User: The target is a bacterial short-chain dehydrogenase.

Target sequence: MEIAVVTGAARGFGLEIARRLRARGYEVVLADVDAAVEDAARAIGGHGAVADVRDPEAHRSVAARAAALGRVSVWVNNAGVVLTGQPWEHGDDVVRRTVEVNLLGVVFGCQAAVDVMRAGGGRILNIASMSAFGPVPGLAVYAATKAAVLTFGLSLHGDLERAGVPVRVLTCCPDAADTKLLRDVQDDPASAILFSGGGLLSAAEVADRAVAMLDGRRLVRALPAYRAGMARAGAVVPSLGLKVLDLLRRFGDRRRTGA

Starting minibinder: MTKEEFVEEVMDDVDDDPFDADLYRQFGKQQKNLLEDMLEYPDEYDEEDQDILRRIADAATEIENAKTDEEVKAAYRRYAETLYDIGKELE

Predicted structure:
């Protein structure tokens, strides 16, 4: 019996991933801090667990429950929260929570996943964001946590290889997985070119591609692929990303004042 | 990272998916339309900024207008190359 764990699975991208893993024949443990995860799990024939990813014991408990069902071979760290606005104006508590959920939640999830998969092998899939690749004014804290997830995943993969642990760590950087992010950024024209082409694929179609990473050799993917050029350019040539955002901001300001 | 390494990473993403040329053409059209709208306000942008906008818009237009799957991929590759070149010129 092959078991998959998905965090942040009560709705949205995490639920779409869980659904696809079920269709592939996995028994799936769906974890979320929202009790609605129990109903979501029943709807797809999975196993619901109410769990807060900020608590390392919650991950160990989810891992133990999953291991009692069979061989855990897939672990998806998808839980995350979005934070938008001017970073010098965020309250301390919301900044701390964003780091705790988006980064520490992934670290703790990876630790639990490695513990239950190290003997039999498996794959960890971390859900970052296209904002992990480059500057996105308006998302500085969020983007920083997603960049940290990307770097952590690559480093962990290398450490596991050196240790002979047969667990691969993959990072998916989607654009459509964060519906609140898309809504919050749509009113800011400065981000339009970095997210141009948003909405051409559904969350379900992006989830198809994310789950397909489990079968491939790629450690990192920008999804959907037609967004890869601009997203990756911001990481490699930050001056381009910042210049383009400045030009877009001036365009948006002109339309508001001159229209 | 070199231009060749950057473009290879971008095209690896393209090559890992089932290819849908119409999605790329739609992306090119959306980018072209946005950038051409920006160019209707030339008093906001000096000549260097206008040149940047035109170069990206031209590359996006090539994607929109490409006919075969192979031509769309080649146009997308050139789009990535254009982005890299602009960025290096700004450094």
């Amino acid at each position: 019996m092959e078991i998959a764990v998905v965090t942040g699975a009560a709705r949205g991208f995490g639920l779409e991933i869980a659904r696809r893993l079920r269709a592939r024949g996995y028994e799936v443990v769906l974890a979320d801090v929202d009790a609605a995860v129990e109903d979501a799990a029943r709807a797809i024939g999975g196993h619901g667990a109410v769990a807060d990813v900020r608590d390392p014991e919650a991950h160990r408990s989810v891992a133990a429950r999953a291991a009692a069902l069979g061989r855990v071979s897939v672990w998806v760290n998808n839980a995350g929260v979005v934070l938008t606005g001017q970073p010098w104006e965020h309250g301390d508590d919301v900044v701390r929570r964003t780091v705790e959920v988006n980064l520490l939640g992934v670290v703790f999830g990876c630790q639990a996943a490695v513990d239950v998969m190290r003997a039999g092998g498996g794959r960890i899939l971390n859900i970052a964001s296209m904002s992990a690749f480059g500057p996105v004014p308006g998302l500085a804290v969020y983007a920083a946590t997603k960049a940290a997830v990307l770097t952590f995943g690559l480093s962990l993969h290398g450490d596991l290889e050196r240790a002979g642990v047969p667990v691969r760590v993959l990072t998916c950087c989607p654009d459509a997985a964060d519906t609140k992010l898309l809504r919050d950024v749509q009113d800011d024209p400065a981000s339009a070119i970095l997210f141009s082409g948003g909405g051409l694929l559904s969350a379900a179609e992006v989830a198809d591609r994310a789950v397909a990473m489990l079968d491939g050799r790629r450690l990192v993917r920008a999804l959907p692929a037609y967004r890869a050029g601009m997203a990756r350019a911001g990481a490699v040539v930050p001056s381009l990303g910042l210049k383009v955002l400045d030009l877009l901001r001036r365009f948006g300001d002109r339309r508001r004042t001159g229209a | 990272m070199t231009k060749e390494e950057f473009v290879e990473e971008v095209m690896d993403d393209v090559d890992d998916d089932p290819f849908d040329a119409d999605l790329y053409r739609q992306f090119g059209k959306q980018q072209k339309n946005l950038l051409e709208d920006m160019l209707e306000y030339p008093d906001e942008y000096d000549e260097e900024d206008q040149d940047i906008l035109r170069r990206i818009a031209d590359a996006a237009t090539e994607i929109e207008n490409a006919k075969t799957d192979e031509e769309v991929k080649a146009a997308y590759r050139r789009y990535a190359e254009t982005l890299y070149d602009i960025g290096k010129e700004l450094e």

All structures and binding effects here are model predictions, so experiments might show something different.

What happens with binder swaps E to D at position 9, V to K at position 10 and D to E at position 49?

Advisor: Computed binding goes down, so the starting design remains the parent. Both acidic swaps keep their salt bridges, but the binder's K10 puts a positive charge beside target R232, and its E49 puts a negative one near target D246. Either repulsion could contribute.

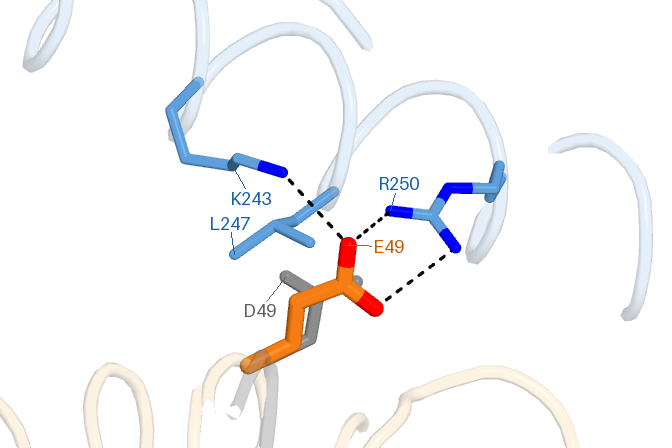
D to E at position 49 with target K243, L247 and R250; the old side chain is gray, the new one orange and target residues blue. Only one of the repeated predictions is pictured each time, with dashes for its possible hydrogen bonds; only those that persist from model to model count as bonds in the text.

User: How about V to W at position 14, D to Y at position 17 and G to K at position 87?

Advisor: The modelled interface deteriorates sharply. In a binder loop, Y17 rests against target D208, R209 and A212 but gives up aspartate's salt bridges to R209 and R221. The binder's W14 only grazes the target, while its K87 meets target V236 and V237. Lost charge pairing is a plausible cause, though no swap is isolated.

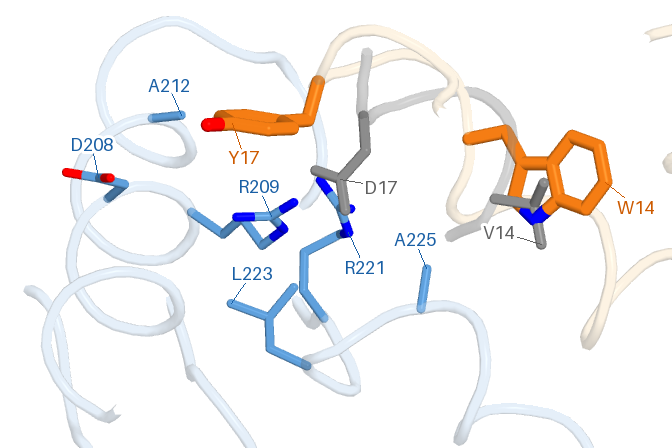
D to Y at position 17 and V to W at position 14, with target R209, R221 and A225.

User: And F to L at position 6?

Advisor: This is predicted to strengthen binding, and the mutant becomes the parent. In the binder's first helix, leucine keeps phenylalanine's contacts with target R232 and A233 but loses V236. The smaller side chain may fit more comfortably, although the contacts do not explain the gain.

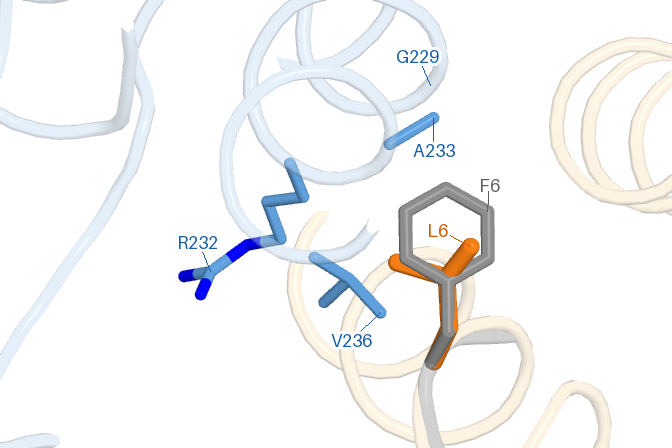
F to L at position 6, with target R232, A233 and V236.

User: What about E to L at position 9, D to E at position 13 and K to M at position 88?

Advisor: Computed binding goes up, and all three swaps enter the parent. The binder's L9 lies against target R232 without the former salt bridge. Its longer E13 still pairs with R232 and trades links to target R218 and R221 for a hydrogen bond to the A222 backbone. Binder M88 touches target V237 as lysine does, perhaps suiting that nonpolar neighbor better. The credit belongs to the set.

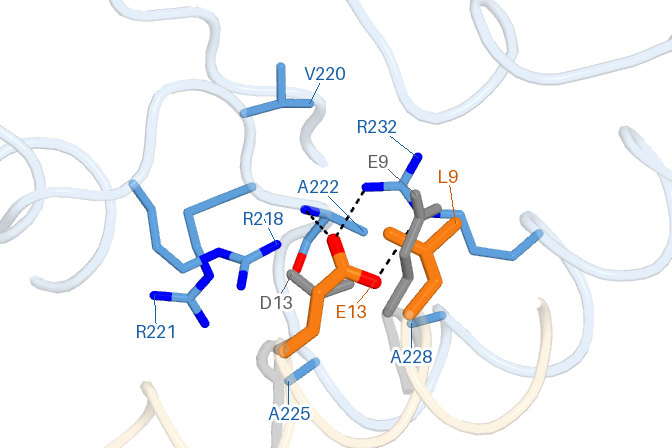
D to E at position 13 and E to L at position 9, with target R218, R221, A222 and R232.

User: What does I to G at position 86 do?

Advisor: It is computed to be highly unfavorable. Isoleucine in the binder's fourth helix sits against target L240, whereas glycine makes no lasting contact. The swap probably removes useful hydrophobic packing and may also loosen the helix.

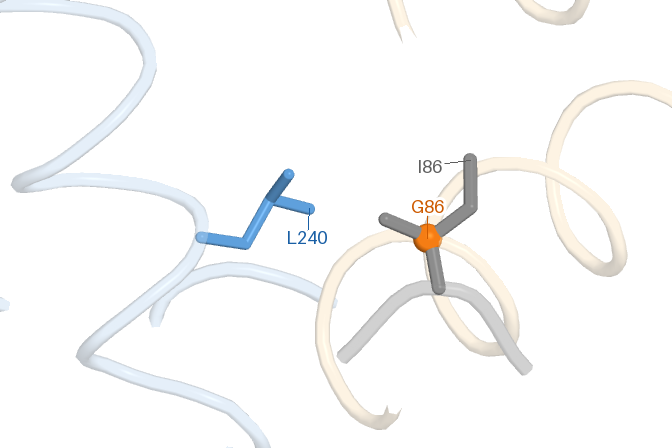
I to G at position 86, with target L240.

User: How does a mutant fare with D to E at position 12, L to I at position 34 and M to E at position 38?

Advisor: Computed binding falls steeply. In the binder's second helix, positions 34 and 38 both lose target L248, and 38 also loses L247. Binder E38 gains a salt bridge to target R254, but this seems a poor exchange for covering those leucines. Position 12 hardly reaches the target either way, making the other swaps likelier causes.

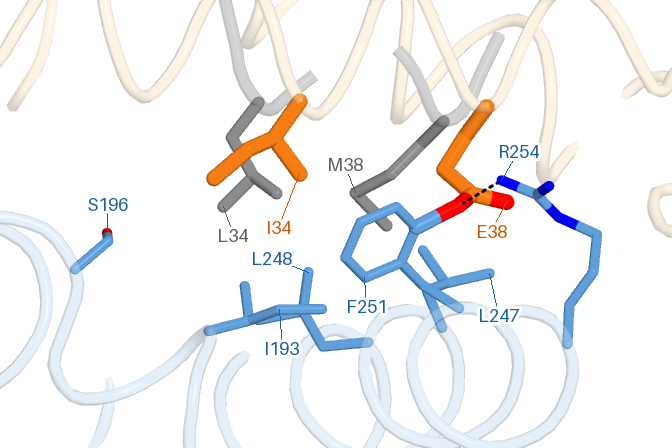
M to E at position 38 and L to I at position 34, with target L247, L248, F251 and R254.

User: And Y to W at position 76?

Advisor: This is predicted to weaken binding greatly. The tyrosine, in the binder's fourth helix, hydrogen bonds to the target backbone at Y226 and G229. Tryptophan touches both residues but makes neither bond, suggesting that the hydroxyl matters beyond aromatic packing.

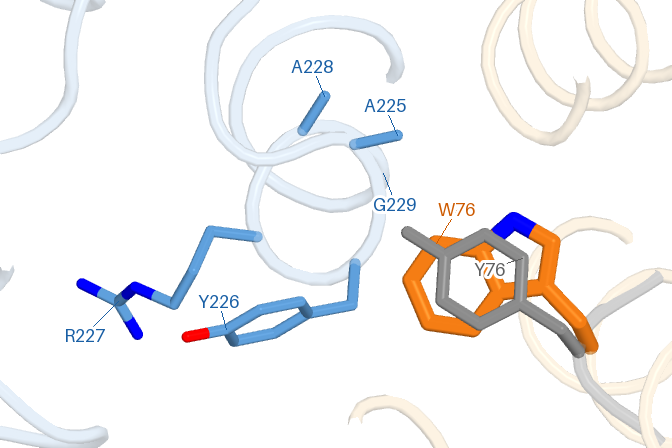
Y to W at position 76, with target Y226 and G229.

User: What about Y to M at position 45?

Advisor: The modelled interface deteriorates. Methionine in this binder loop still touches target L247, but loses tyrosine's hydrogen bond to that residue's backbone and its contact with R250. The salt bridge from binder D43 to target R254 also disappears, so tyrosine may help position the loop.

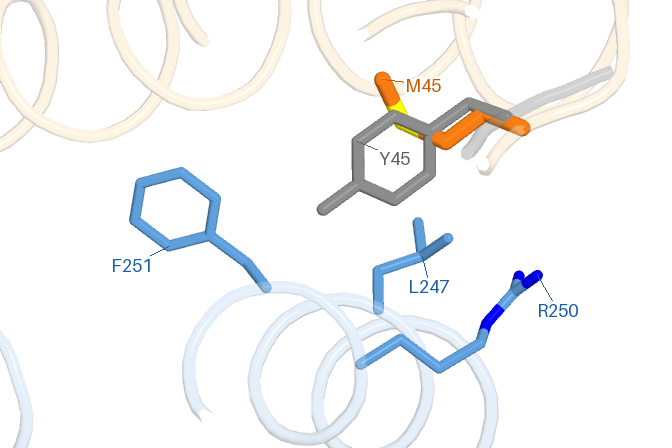
Y to M at position 45, with target L247, R250 and F251.

User: What follows from Q to E at position 30?

Advisor: Computed binding is essentially unchanged, and the parent keeps glutamine. This second-helix position exchanges a hydrogen bond to the backbone of target G198 for contact with L200. That bond appears dispensable, or the packing makes up for it.

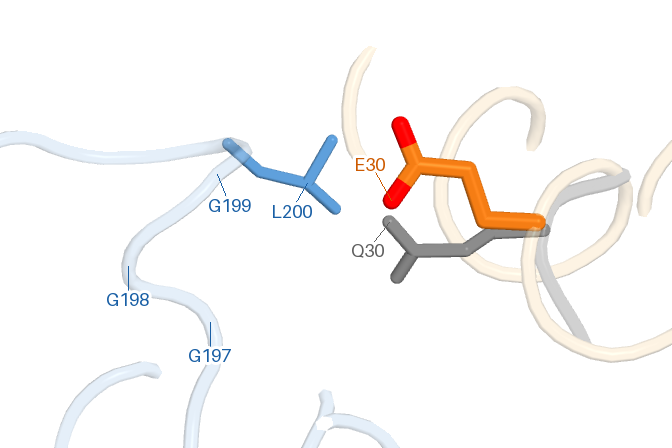
Q to E at position 30, with target G198 and L200.

User: And L to W at position 23?

Advisor: The swap is computed to be strongly unfavorable. Leucine in the binder's second helix nestles against target L200, L201 and Y226. Tryptophan keeps the latter two but leaves L200 and reaches R209, while binder Q30 loses its hydrogen bond to the target backbone. The bulky ring may push neighboring contacts out of place.

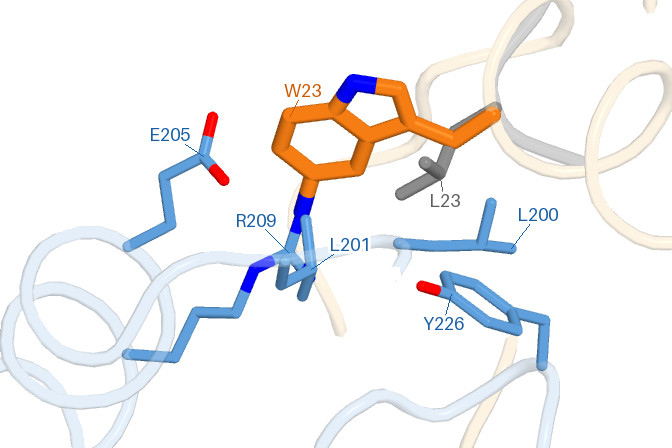
L to W at position 23, with target L200, L201, R209 and Y226.

User: How about L to F at position 90?

Advisor: Predicted binding weakens. Near the end of the binder's fourth helix, either side chain meets target S239 and K243, so the direct contacts explain little. Binder Y84 does lose target V237, possibly because the ring shifts the helix.

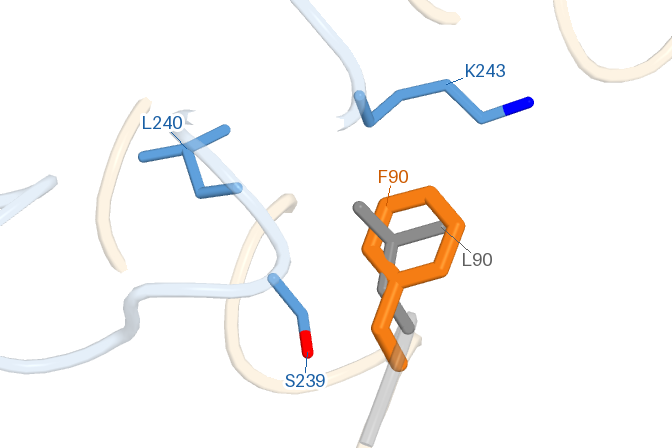
L to F at position 90, with target S239, L240 and K243.

User: What happens with L to F at position 6, restoring the starting residue?

Advisor: Computed binding goes down, so leucine stays. In this parent, both side chains touch target R232, A233 and V236, but with phenylalanine, binder V10 loses target A228 and binder Y84 loses target V237. Leucine is now preferred in two backgrounds, perhaps because it lets the surrounding residues settle closer.

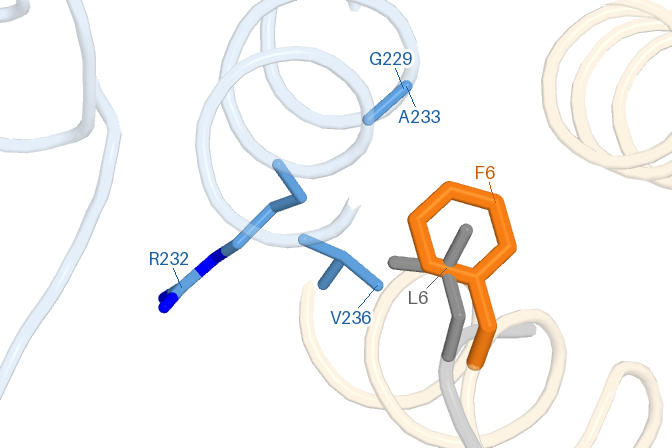
L to F at position 6, with target R232, A233 and V236.

User: What about D to Y at position 16, M to V at position 38 and Y to M at position 79?

Advisor: Together they are computed to be unfavorable. Binder Y16 lacks aspartate's salt bridge to target R218, although binder E13 picks up bridges to R218 and R221. The shorter V38 keeps target F251 but loses L247 and L248, and binder position 79 gives up only a marginal contact. Uncovering those target leucines again accompanies a setback, though the swap at 38 is never made alone.

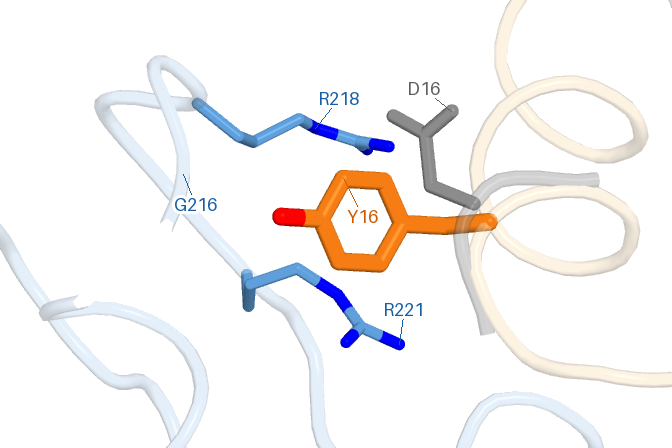
D to Y at position 16, with target R218 and R221.

User: And Y to E at position 45?

Advisor: This is predicted to weaken binding. Despite the target arginines nearby, glutamate finds no stable partner, and tyrosine's contacts with target L247 and R250 vanish. As with methionine, losing the ring and its hydrogen bond to the backbone is the likely cost.

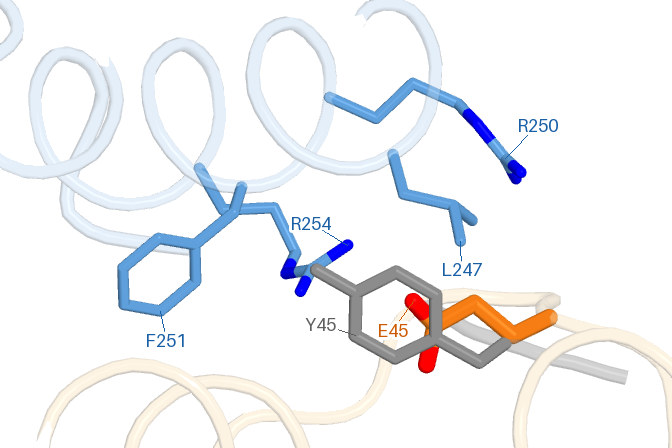
Y to E at position 45, with target L247, R250 and R254.

User: What does E to V at position 44 do?

Advisor: The modelled interface improves, and the parent takes on valine. This binder loop residue loses its salt bridge to target R254 but still lies against it, keeps its backbone hydrogen bond to target R250 and adds packing there. Covering the carbon-rich stems of these arginines may be worth more than the charge pair, especially as binder D43 already pairs with R254.

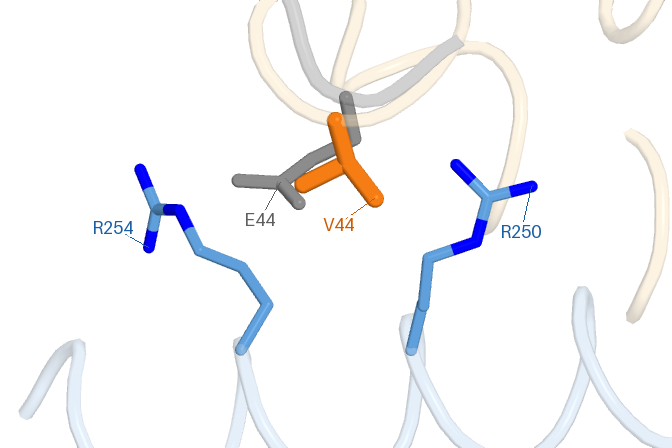
E to V at position 44, with target R250 and R254.

User: Which design is best overall?

Advisor: It is this latest parent, predicted to bind far more strongly than the start. It carries F to L at position 6, E to L at position 9, D to E at position 13, E to V at position 44 and K to M at position 88.

Its sequence: MTKEELVELVMDEVDDDPFDADLYRQFGKQQKNLLEDMLEYPDVYDEEDQDILRRIADAATEIENAKTDEEVKAAYRRYAETLYDIGMELE

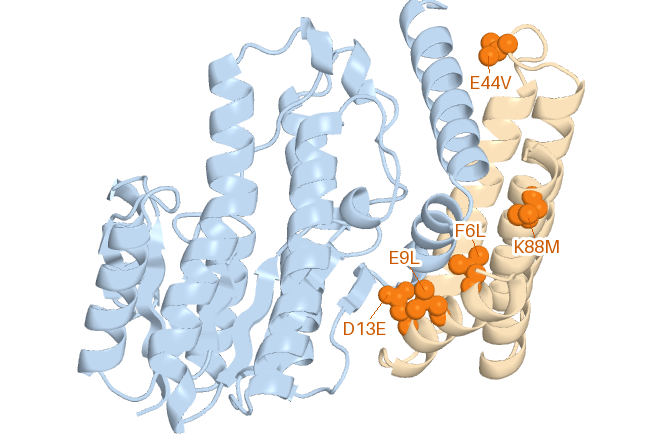
The final complex, with the target pale blue, the binder pale orange and side chains that differ from the start as orange spheres.

User: What does this target want from a binder?

Advisor: The predictions favor nonpolar side chains of fitting size: binder L6 against target R232 and A233, L23 against target L200, L201 and Y226, V44 along target R250 and R254, I86 on target L240, and L90 beside target K243. Grouped swaps also point, less firmly, to binder M38 over target L247 and L248, and to the binder's L9, E13 and M88 together. Tyrosine is favored at binder positions 45 and 76, where it combines packing with hydrogen bonds to the target backbone.

The predictions disfavor bulkier rings at binder positions 6, 23, 76 and 90, glycine at 86, and probably positive charge beside target R232. Although the site is rich in arginine, extra acidic residues bring no dependable computed gain, so the favored binder keeps its close packing and tyrosine hydrogen bonds, with salt bridges arranged around them.